# Mutating a minibinder against futalosine hydrolase

A loop tryptophan, flanked in sequence by arginines, was the most distinctive residue of this site on futalosine hydrolase from the Terrabacteria group. Around it lay small hydrophobic side chains and a mix of charged ones. A 68-residue minibinder was mutated against this surface in steps, each made on the best design so far, called the current lead. All structures and binding outcomes here were computed predictions, not measurements.

Target sequence: MDSGNKRVLIVAAVAVEKEAVLRGLRQNSGPYDVLAAGVGPVAAAAQTAKQLASGQYQLVISTGIAGGFAGRAEMGSIVVSEAIIAADLGVNTQEGFCSLAELGYGPVRVQTPAGLAKKVTDKLRQAGLEVCSGPVLTVTTATGTAEGEAELSRRVPGAAAEAMEGYGAAWAASLFGLPSLEIRAISNQVGPRDSGRWRIKEALTVLEKAYLVLAEEL

Starting binder: MKLDATLDELRSDAEARKRAHELAIEFILNVPDDENPDGQMAAHDFVVAHDGGVRNDQIILDLWELLQ

Co-folded model of the target and the binder:
Amino acid sequence: MDSGNKRVLIVAAVAVEKEAVLRGLRQNSGPYDVLAAGVGPVAAAAQTAKQLASGQYQLVISTGIAGGFAGRAEMGSIVVSEAIIAADLGVNTQEGFCSLAELGYGPVRVQTPAGLAKKVTDKLRQAGLEVCSGPVLTVTTATGTAEGEAELSRRVPGAAAEAMEGYGAAWAASLFGLPSLEIRAISNQVGPRDSGRWRIKEALTVLEKAYLVLAEEL
Amino acid sequence: MKLDATLDELRSDAEARKRAHELAIEFILNVPDDENPDGQMAAHDFVVAHDGGVRNDQIILDLWELLQ
Repeated sequence: MDSGNKRVLIVAAVAVEKEAVLRGLRQNSGPYDVLAAGVGPVAAAAQTAKQLASGQYQLVISTGIAGGFAGRAEMGSIVVSEAIIAADLGVNTQEGFCSLAELGYGPVRVQTPAGLAKKVTDKLRQAGLEVCSGPVLTVTTATGTAEGEAELSRRVPGAAAEAMEGYGAAWAASLFGLPSLEIRAISNQVGPRDSGRWRIKEALTVLEKAYLVLAEEL
Repeated sequence: MKLDATLDELRSDAEARKRAHELAIEFILNVPDDENPDGQMAAHDFVVAHDGGVRNDQIILDLWELLQ
């Protein structure tokens, strides 16, 4: 994990997520660079790749708040990726969705190294955080219906979280031959949009706590 | 000068937008969700909408400093 001179790139979407991460890291001069790359996988991929070309990195972490799948990850918990999956990269056909990978046109999945996912999950749990590991989905159109949630759960059994950046950052990491993982603090339930029920500060507080723990352990 | 007055106005607008963005971030991070959930969503939406503009506002402020 920590290779001395090589750095860890932490990629969030927006400034408030970056600030939460920086507050968690605040007292460490460790090898961390934190980037607010913009919303969505295109911005995440472009800004991650640009940053990776300008430095020497050993790991890319995609991070921020996210939606949790009911029964997998509740609001206020952390999801650590086992895989990062572009869940809507493909073709909508008369028979349903067919992924880009099923069509033979390219990958939709980046694996998180199993040892890394376990190490991060275990350390966060030991610090008292509620954590699960599982597939983290990247979508370009956030899910806003119960029917959409059910479809994604069927499409990717065990899906734990939905966000908009992970695959972009992970794909960029793979171009540089680097491992990646995604760490998400759950602010809302995937499904019908109920903005009055979102726990934004709680999720950002949990994210800050996660990086306080990880700054000492990575 | 006409140019000076225009640039001064642009500087003031840029500073106001950057301050509002900073205040929105501080609000999100400090105010409990239950205390003002509508405010949390509005501040979050503001941050998301204006993140791209923060770099442009900094360019304006840097230019102002160079031209003094």

In the starting model, the binder's second helix laid I25, I28 and L29 against the target helix carrying V16, while binder E26 formed a salt bridge with target R23. In the following binder loop, D33 and D34 met the target's R199 to E202 stretch. From the third helix, M41 reached the target's tryptophan, W198, and H44, V47 and D51 touched target I200, V16 and V14, respectively.

## Step 1: D33->K and Q40->F

Predicted affinity for the target fell sharply after D33->K and Q40->F, relative to the starting design. Binder D33 had rested against target R199, I200 and K201 and made hydrogen bonds to the backbone of I200, K201 and E202. Q40, in the third helix, had only grazed target I200 and K201.

The variant could not be placed reliably on the target, so its contacts were unknown. Lysine cannot accept hydrogen bonds from backbone amides, and it would bring positive charge near target R199 and K201. That was a plausible cause, though the phenylalanine may have contributed. Neither mutation was kept.

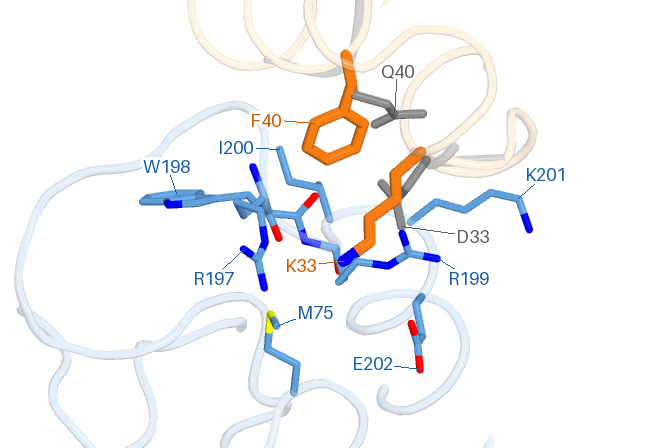
D33->K and Q40->F laid onto the earlier design's pose near target R199 to E202, with old side chains in gray, new ones in orange and target residues in blue. Throughout, dashed lines are the polar contacts of just the one model drawn; the text counts only contacts that most of the models share.

## Step 2: M41->F and D51->M

With M41->F and D51->M, modelled affinity worsened greatly against the current lead. Binder M41 had leaned on target S195 and W198. Further along the same helix, D51 had touched target V14 and A15 and hydrogen-bonded to the A15 backbone.

No dependable pose emerged. A rigid ring may fit beside W198 less easily than a flexible methionine, and a methionine at 51 gives up the carboxylate suited to backbone bonding. The two effects could not be separated here, and both mutations were dropped.

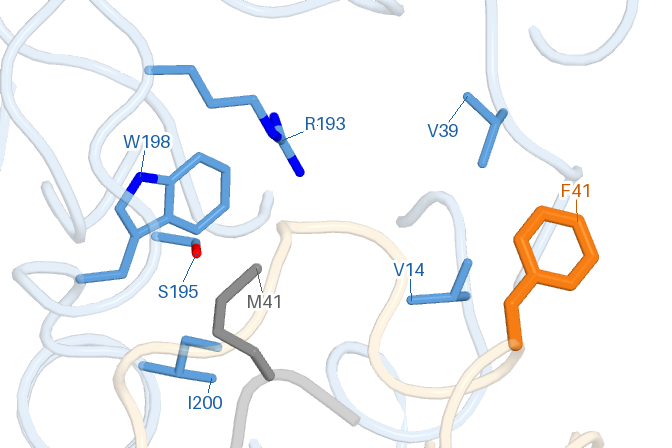
M41->F laid onto the earlier design's pose, with target S195, W198 and I200 among the residues drawn.

## Step 3: I25->E and I28->M

The variant with I25->E and I28->M was predicted to be detrimental to binding. Both isoleucines belonged to the binder's second helix, where I25 had covered target A15, V16 and E19, and I28 had also pressed against V16.

The model found no convincing placement for the variant. Glutamate at 25 would put a charge against nonpolar side chains and close to the like-charged target E19, which seemed the likelier problem. Methionine kept position 28 hydrophobic but changed its shape. The current lead stayed as it was.

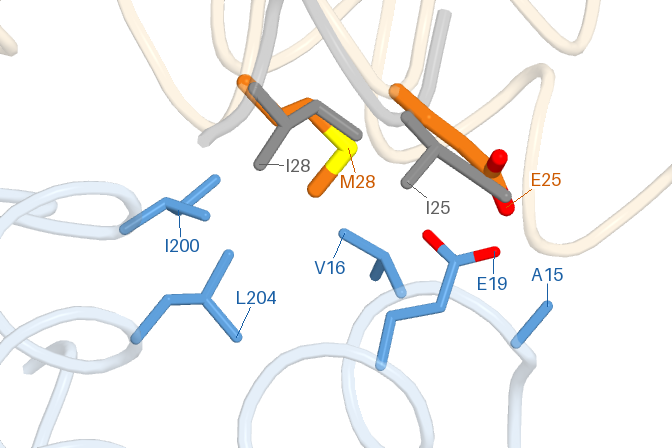
I25->E and I28->M beside target A15, V16, E19, I200 and L204.

## Step 4: D33->H

In predicted binding, D33->H against the current lead gave the advantage to the lead. The variant's pose was uncertain, and the aspartate's hydrogen bonds to the target backbone from I200 to E202 had no identifiable replacement.

Histidine removed the like-charge pairing with target E202, but that brought no net benefit. The first turn of a helix typically exposes backbone amides, which a short carboxylate caps well. This capping role probably mattered more than the nearby repulsion, and D33 was retained.

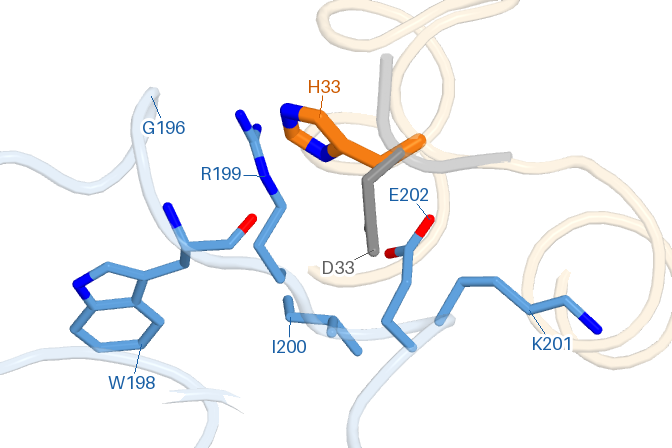
D33->H next to target R199, I200, K201 and E202.

## Step 5: E26->Q and D51->K

After E26->Q and D51->K, the binder was expected to lose affinity relative to the current lead. Binder E26 had been paired with target R23, and D51 had bonded to the backbone of target A15.

The variant had no trustworthy pose. Glutamine keeps the size of glutamate but cannot form a salt bridge, while lysine replaces a short hydrogen-bond acceptor with a long, positive donor. Either change could have accounted for the loss, and neither was carried forward.

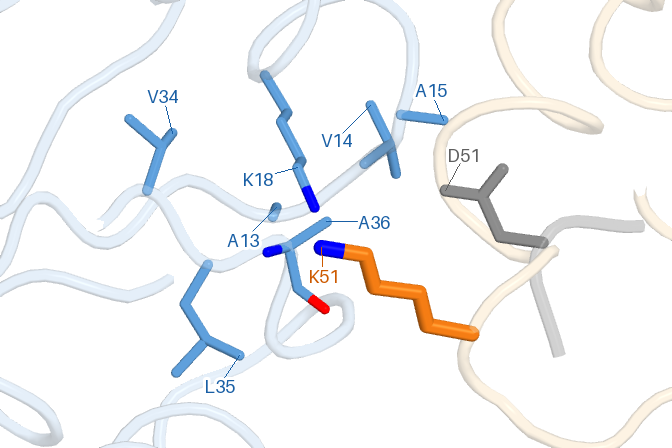
D51->K laid onto the earlier design's pose near target V14, A15 and K18.

## Step 6: I25->W and D51->I

Computed affinity following I25->W and D51->I decreased steeply from that of the current lead. The original binder residues had both touched target A15, I25 through nonpolar contact and D51 partly through a hydrogen bond.

The resulting complex was too uncertain to read. Tryptophan may have been too bulky for the space against target A15, V16 and E19, and an isoleucine side chain cannot hydrogen-bond at all. The pair was discarded.

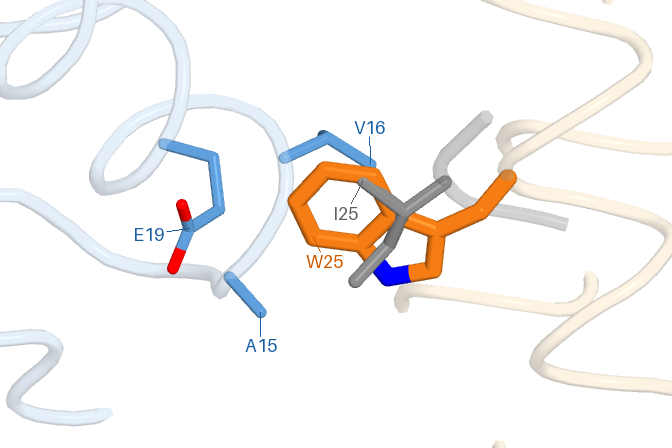
I25->W against target A15, V16 and E19.

## Step 7: I25->L

With I25->L alone, predicted affinity worsened relative to the current lead. The isoleucine's contacts with target A15, V16 and E19 gave way to a pose that could not be trusted.

Leucine has the same size and much the same hydrophobicity, but it branches one carbon further from the backbone. Together with the glutamate and tryptophan variants, this suggested that position 25 depended on shape as well as nonpolar character. I25 stayed.

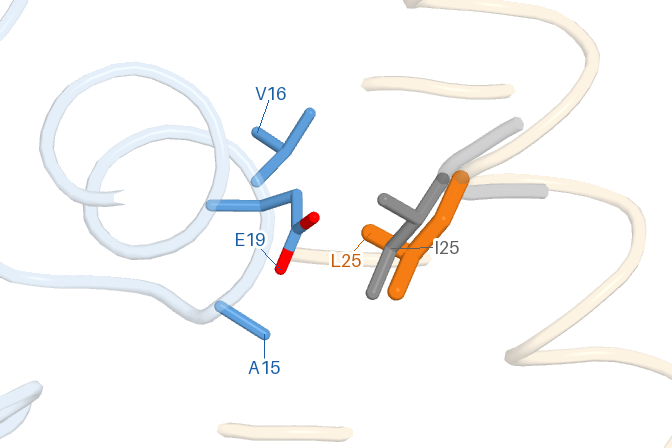
I25->L with target A15, V16 and E19.

## Step 8: E26->R and D51->N

The E26->R and D51->N variant was predicted to be strongly detrimental. It lacked both the binder glutamate that had paired with target R23 and the aspartate that had bonded to target A15, and it did not settle into a reliable pose.

Arginine at 26 would face another arginine, turning attraction into repulsion. Asparagine resembles aspartate in shape but is a neutral, generally weaker acceptor. The blame could not be divided between them, and the current lead was unchanged.

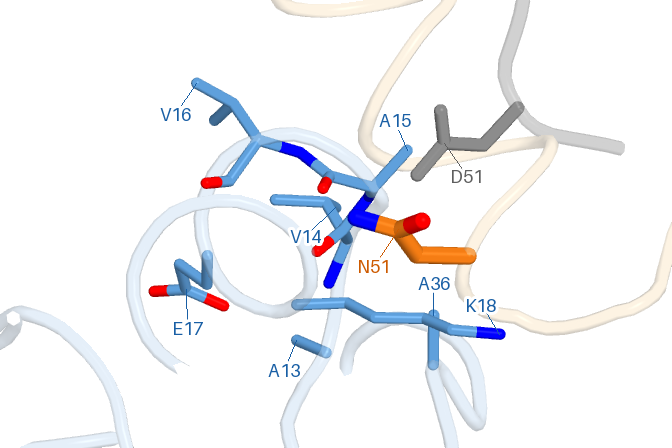
D51->N laid onto the earlier design's pose beside the target stretch from A13 to K18.

## Step 9: N30->W and V47->I

Set against the current lead, N30->W with V47->I gave the variant a large advantage in predicted binding. In the binder's third helix, V47 had touched target V16, and the isoleucine kept that contact while also reaching V14. An extra methyl group suited this pair of nonpolar side chains.

At the end of the second helix, W30 only brushed target R23 and K201, much as N30 had, so the contacts revealed no benefit from the ring. This step alone could not assign the gain to either mutation. Both were carried forward in the new lead.

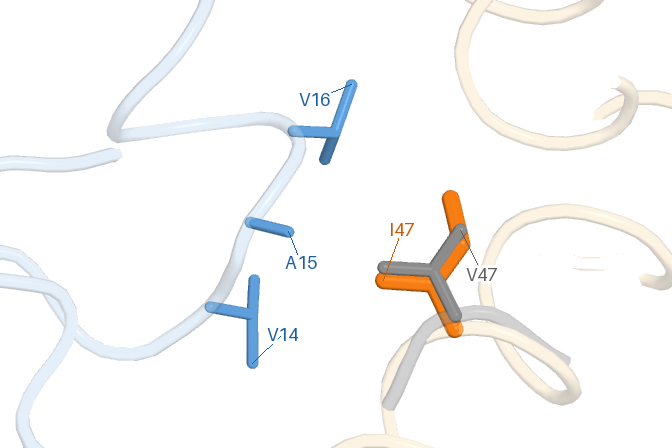
V47->I beside target V14, A15 and V16.

## Step 10: I28->K and M41->F

After I28->K and M41->F, the binder was expected to show a large loss of affinity relative to the new lead. Binder I28 had lain against target V16, and M41 against target S195 and W198.

No credible pose was obtained. Lysine would bring a charge into a hydrophobic contact, which is usually costly. Phenylalanine at 41 had now appeared in two much weaker predictions, but always with another mutation, so its own effect remained unknown. Both were dropped.

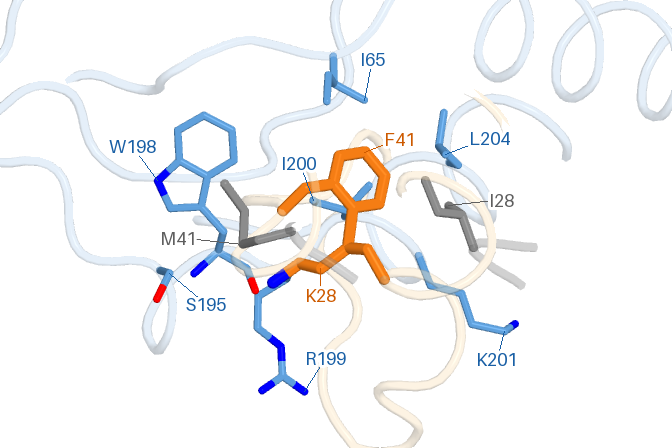
I28->K and M41->F laid onto the earlier design's pose, with target S195, W198, I200 and L204 among the residues drawn.

## Step 11: H44->W

Predicted affinity increased following H44->W, with the current lead as reference. The histidine, in the binder's third helix, had rested against target I200. Tryptophan kept that contact and extended to target V14, V16, E17 and I65.

The larger ring apparently filled a mostly hydrophobic space that histidine could not span, linking the V16 side of the site with the I200 side. As a lone mutation, it could be credited with the gain. W44 joined W30 and I47 in the current lead.

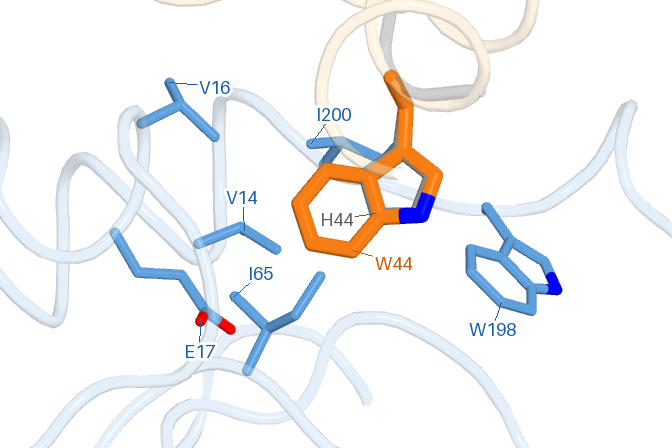
H44->W among target V14, V16, E17, I65, W198 and I200.

## Step 12: W30->N

With the reversion W30->N, modelled affinity worsened greatly against the current lead. Binder W30 had made only glancing contact with target R23 and K201, and the asparagine kept just a faint touch on K201.

Such small contact changes did not explain so large a drop. The tryptophan may have steadied the end of the binder's helix or the loop after it, but that was conjecture. The reversion did show that W30 mattered to the prediction with I47 and W44 present, and it was retained.

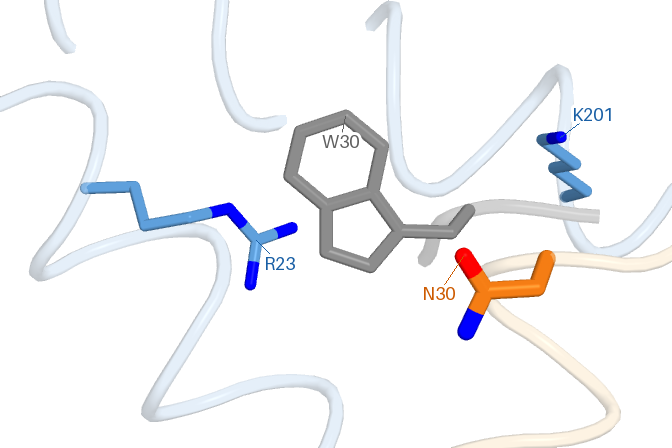
W30->N near target R23 and K201.

## Step 13: D34->T

The D34->T variant was predicted to be highly detrimental compared with the current lead. The aspartate in the binder loop had formed a salt bridge with target R199, whereas the neutral threonine scarcely reached that residue.

Contacts also changed elsewhere. Binder I25 lost target A15, and I28 and L29 both lost V16. Meanwhile I28 gained target I200, and binder P37 met target S195 and G196. The salt bridge therefore seemed to help hold the whole binder in register, including its hydrophobic helix face. D34 was kept.

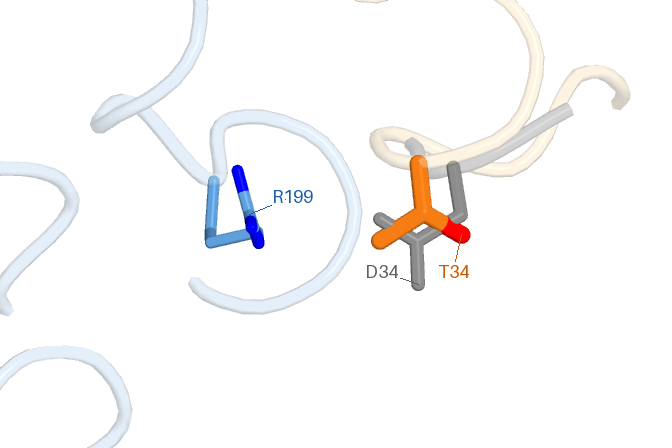
D34->T beside target R199.

## Step 14: V31->A and D33->Q

For V31->A and D33->Q against the current lead, predicted binding favored the lead by a wide margin. Binder position 31, in the loop, only skimmed target K201 as either valine or alanine. Q33 still lay against K201, but it lost the contacts with target R199 and I200 and the hydrogen bonds to the backbone. Binder W30 came into fuller contact with target R23, which did not make up the difference.

The lost hydrogen bonds were the likeliest cause, consistent with the lysine and histidine variants at 33, although an effect of V31->A could not be excluded. Neither mutation was adopted.

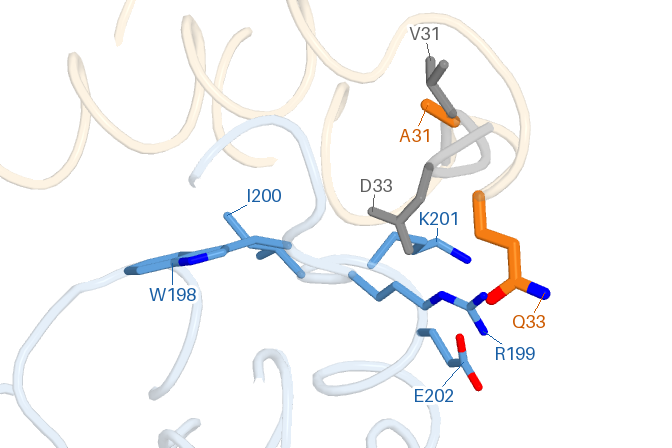
V31->A and D33->Q near the target stretch from W198 to E202.

## Step 15: D51->M

After D51->M alone, the binder was expected to have far lower affinity than the current lead. In the lead, D51 touched target V14 and hydrogen-bonded to the A15 backbone. With methionine, the binder's placement became uncertain.

This isolated a position previously changed only in pairs. Variants carrying methionine, lysine, isoleucine or asparagine there had all fared worse, suggesting that the target backbone called for a short, charged acceptor despite its nonpolar surroundings. D51 remained.

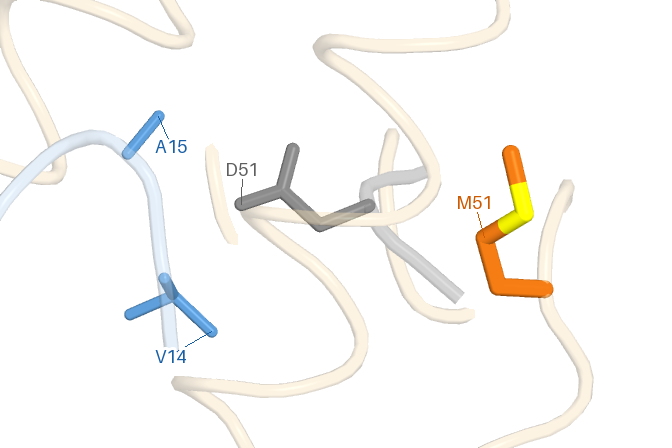
D51->M laid onto the earlier design's pose next to target V14 and A15.

## The resulting design

The best design overall was the one from step 11, carrying N30->W, H44->W and V47->I. It was predicted to bind far better than the starting design, and its interface was modelled with confidence.

Final binder: MKLDATLDELRSDAEARKRAHELAIEFILWVPDDENPDGQMAAWDFIVAHDGGVRNDQIILDLWELLQ

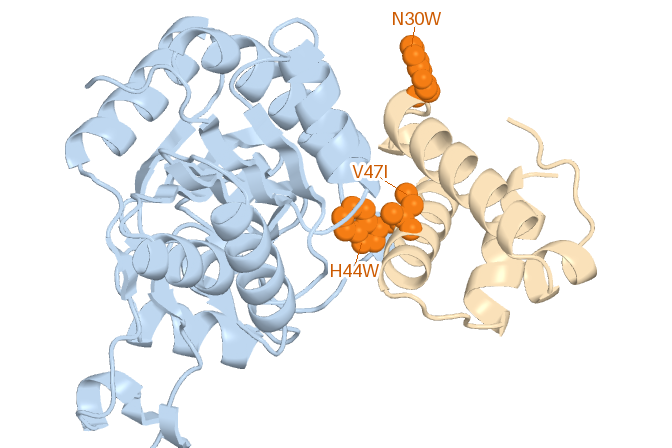
The whole final complex, with the target in pale blue, the binder in pale orange and the side chains that differ from the start as orange spheres.

## What the target wanted from a binder

The predictions favored a well-fitted hydrophobic face around target V14, V16 and I200. Binder I25, I28 and L29 supplied it from one helix, and W44 and I47 from the other, with M41 beside target W198. Position 44 rewarded a large aromatic ring, whereas position 25 preferred isoleucine even to leucine. I47 added contact but was never tested alone, I28 and M41 were changed only in pairs, and L29 was never varied. Tryptophan was strongly favored over asparagine at 30, for reasons its contacts did not reveal.

Around that face, the predictions favored aspartates: D33 at the target backbone from I200 to E202, D34 opposite R199, and D51 at the A15 backbone. The case for E26 was weaker, since it was never changed alone and its salt bridge with target R23 was not among the final contacts. The changes to avoid were replacing those aspartates, even with neutral polar residues, altering the shape at 25 and, more tentatively, putting charge against target V16.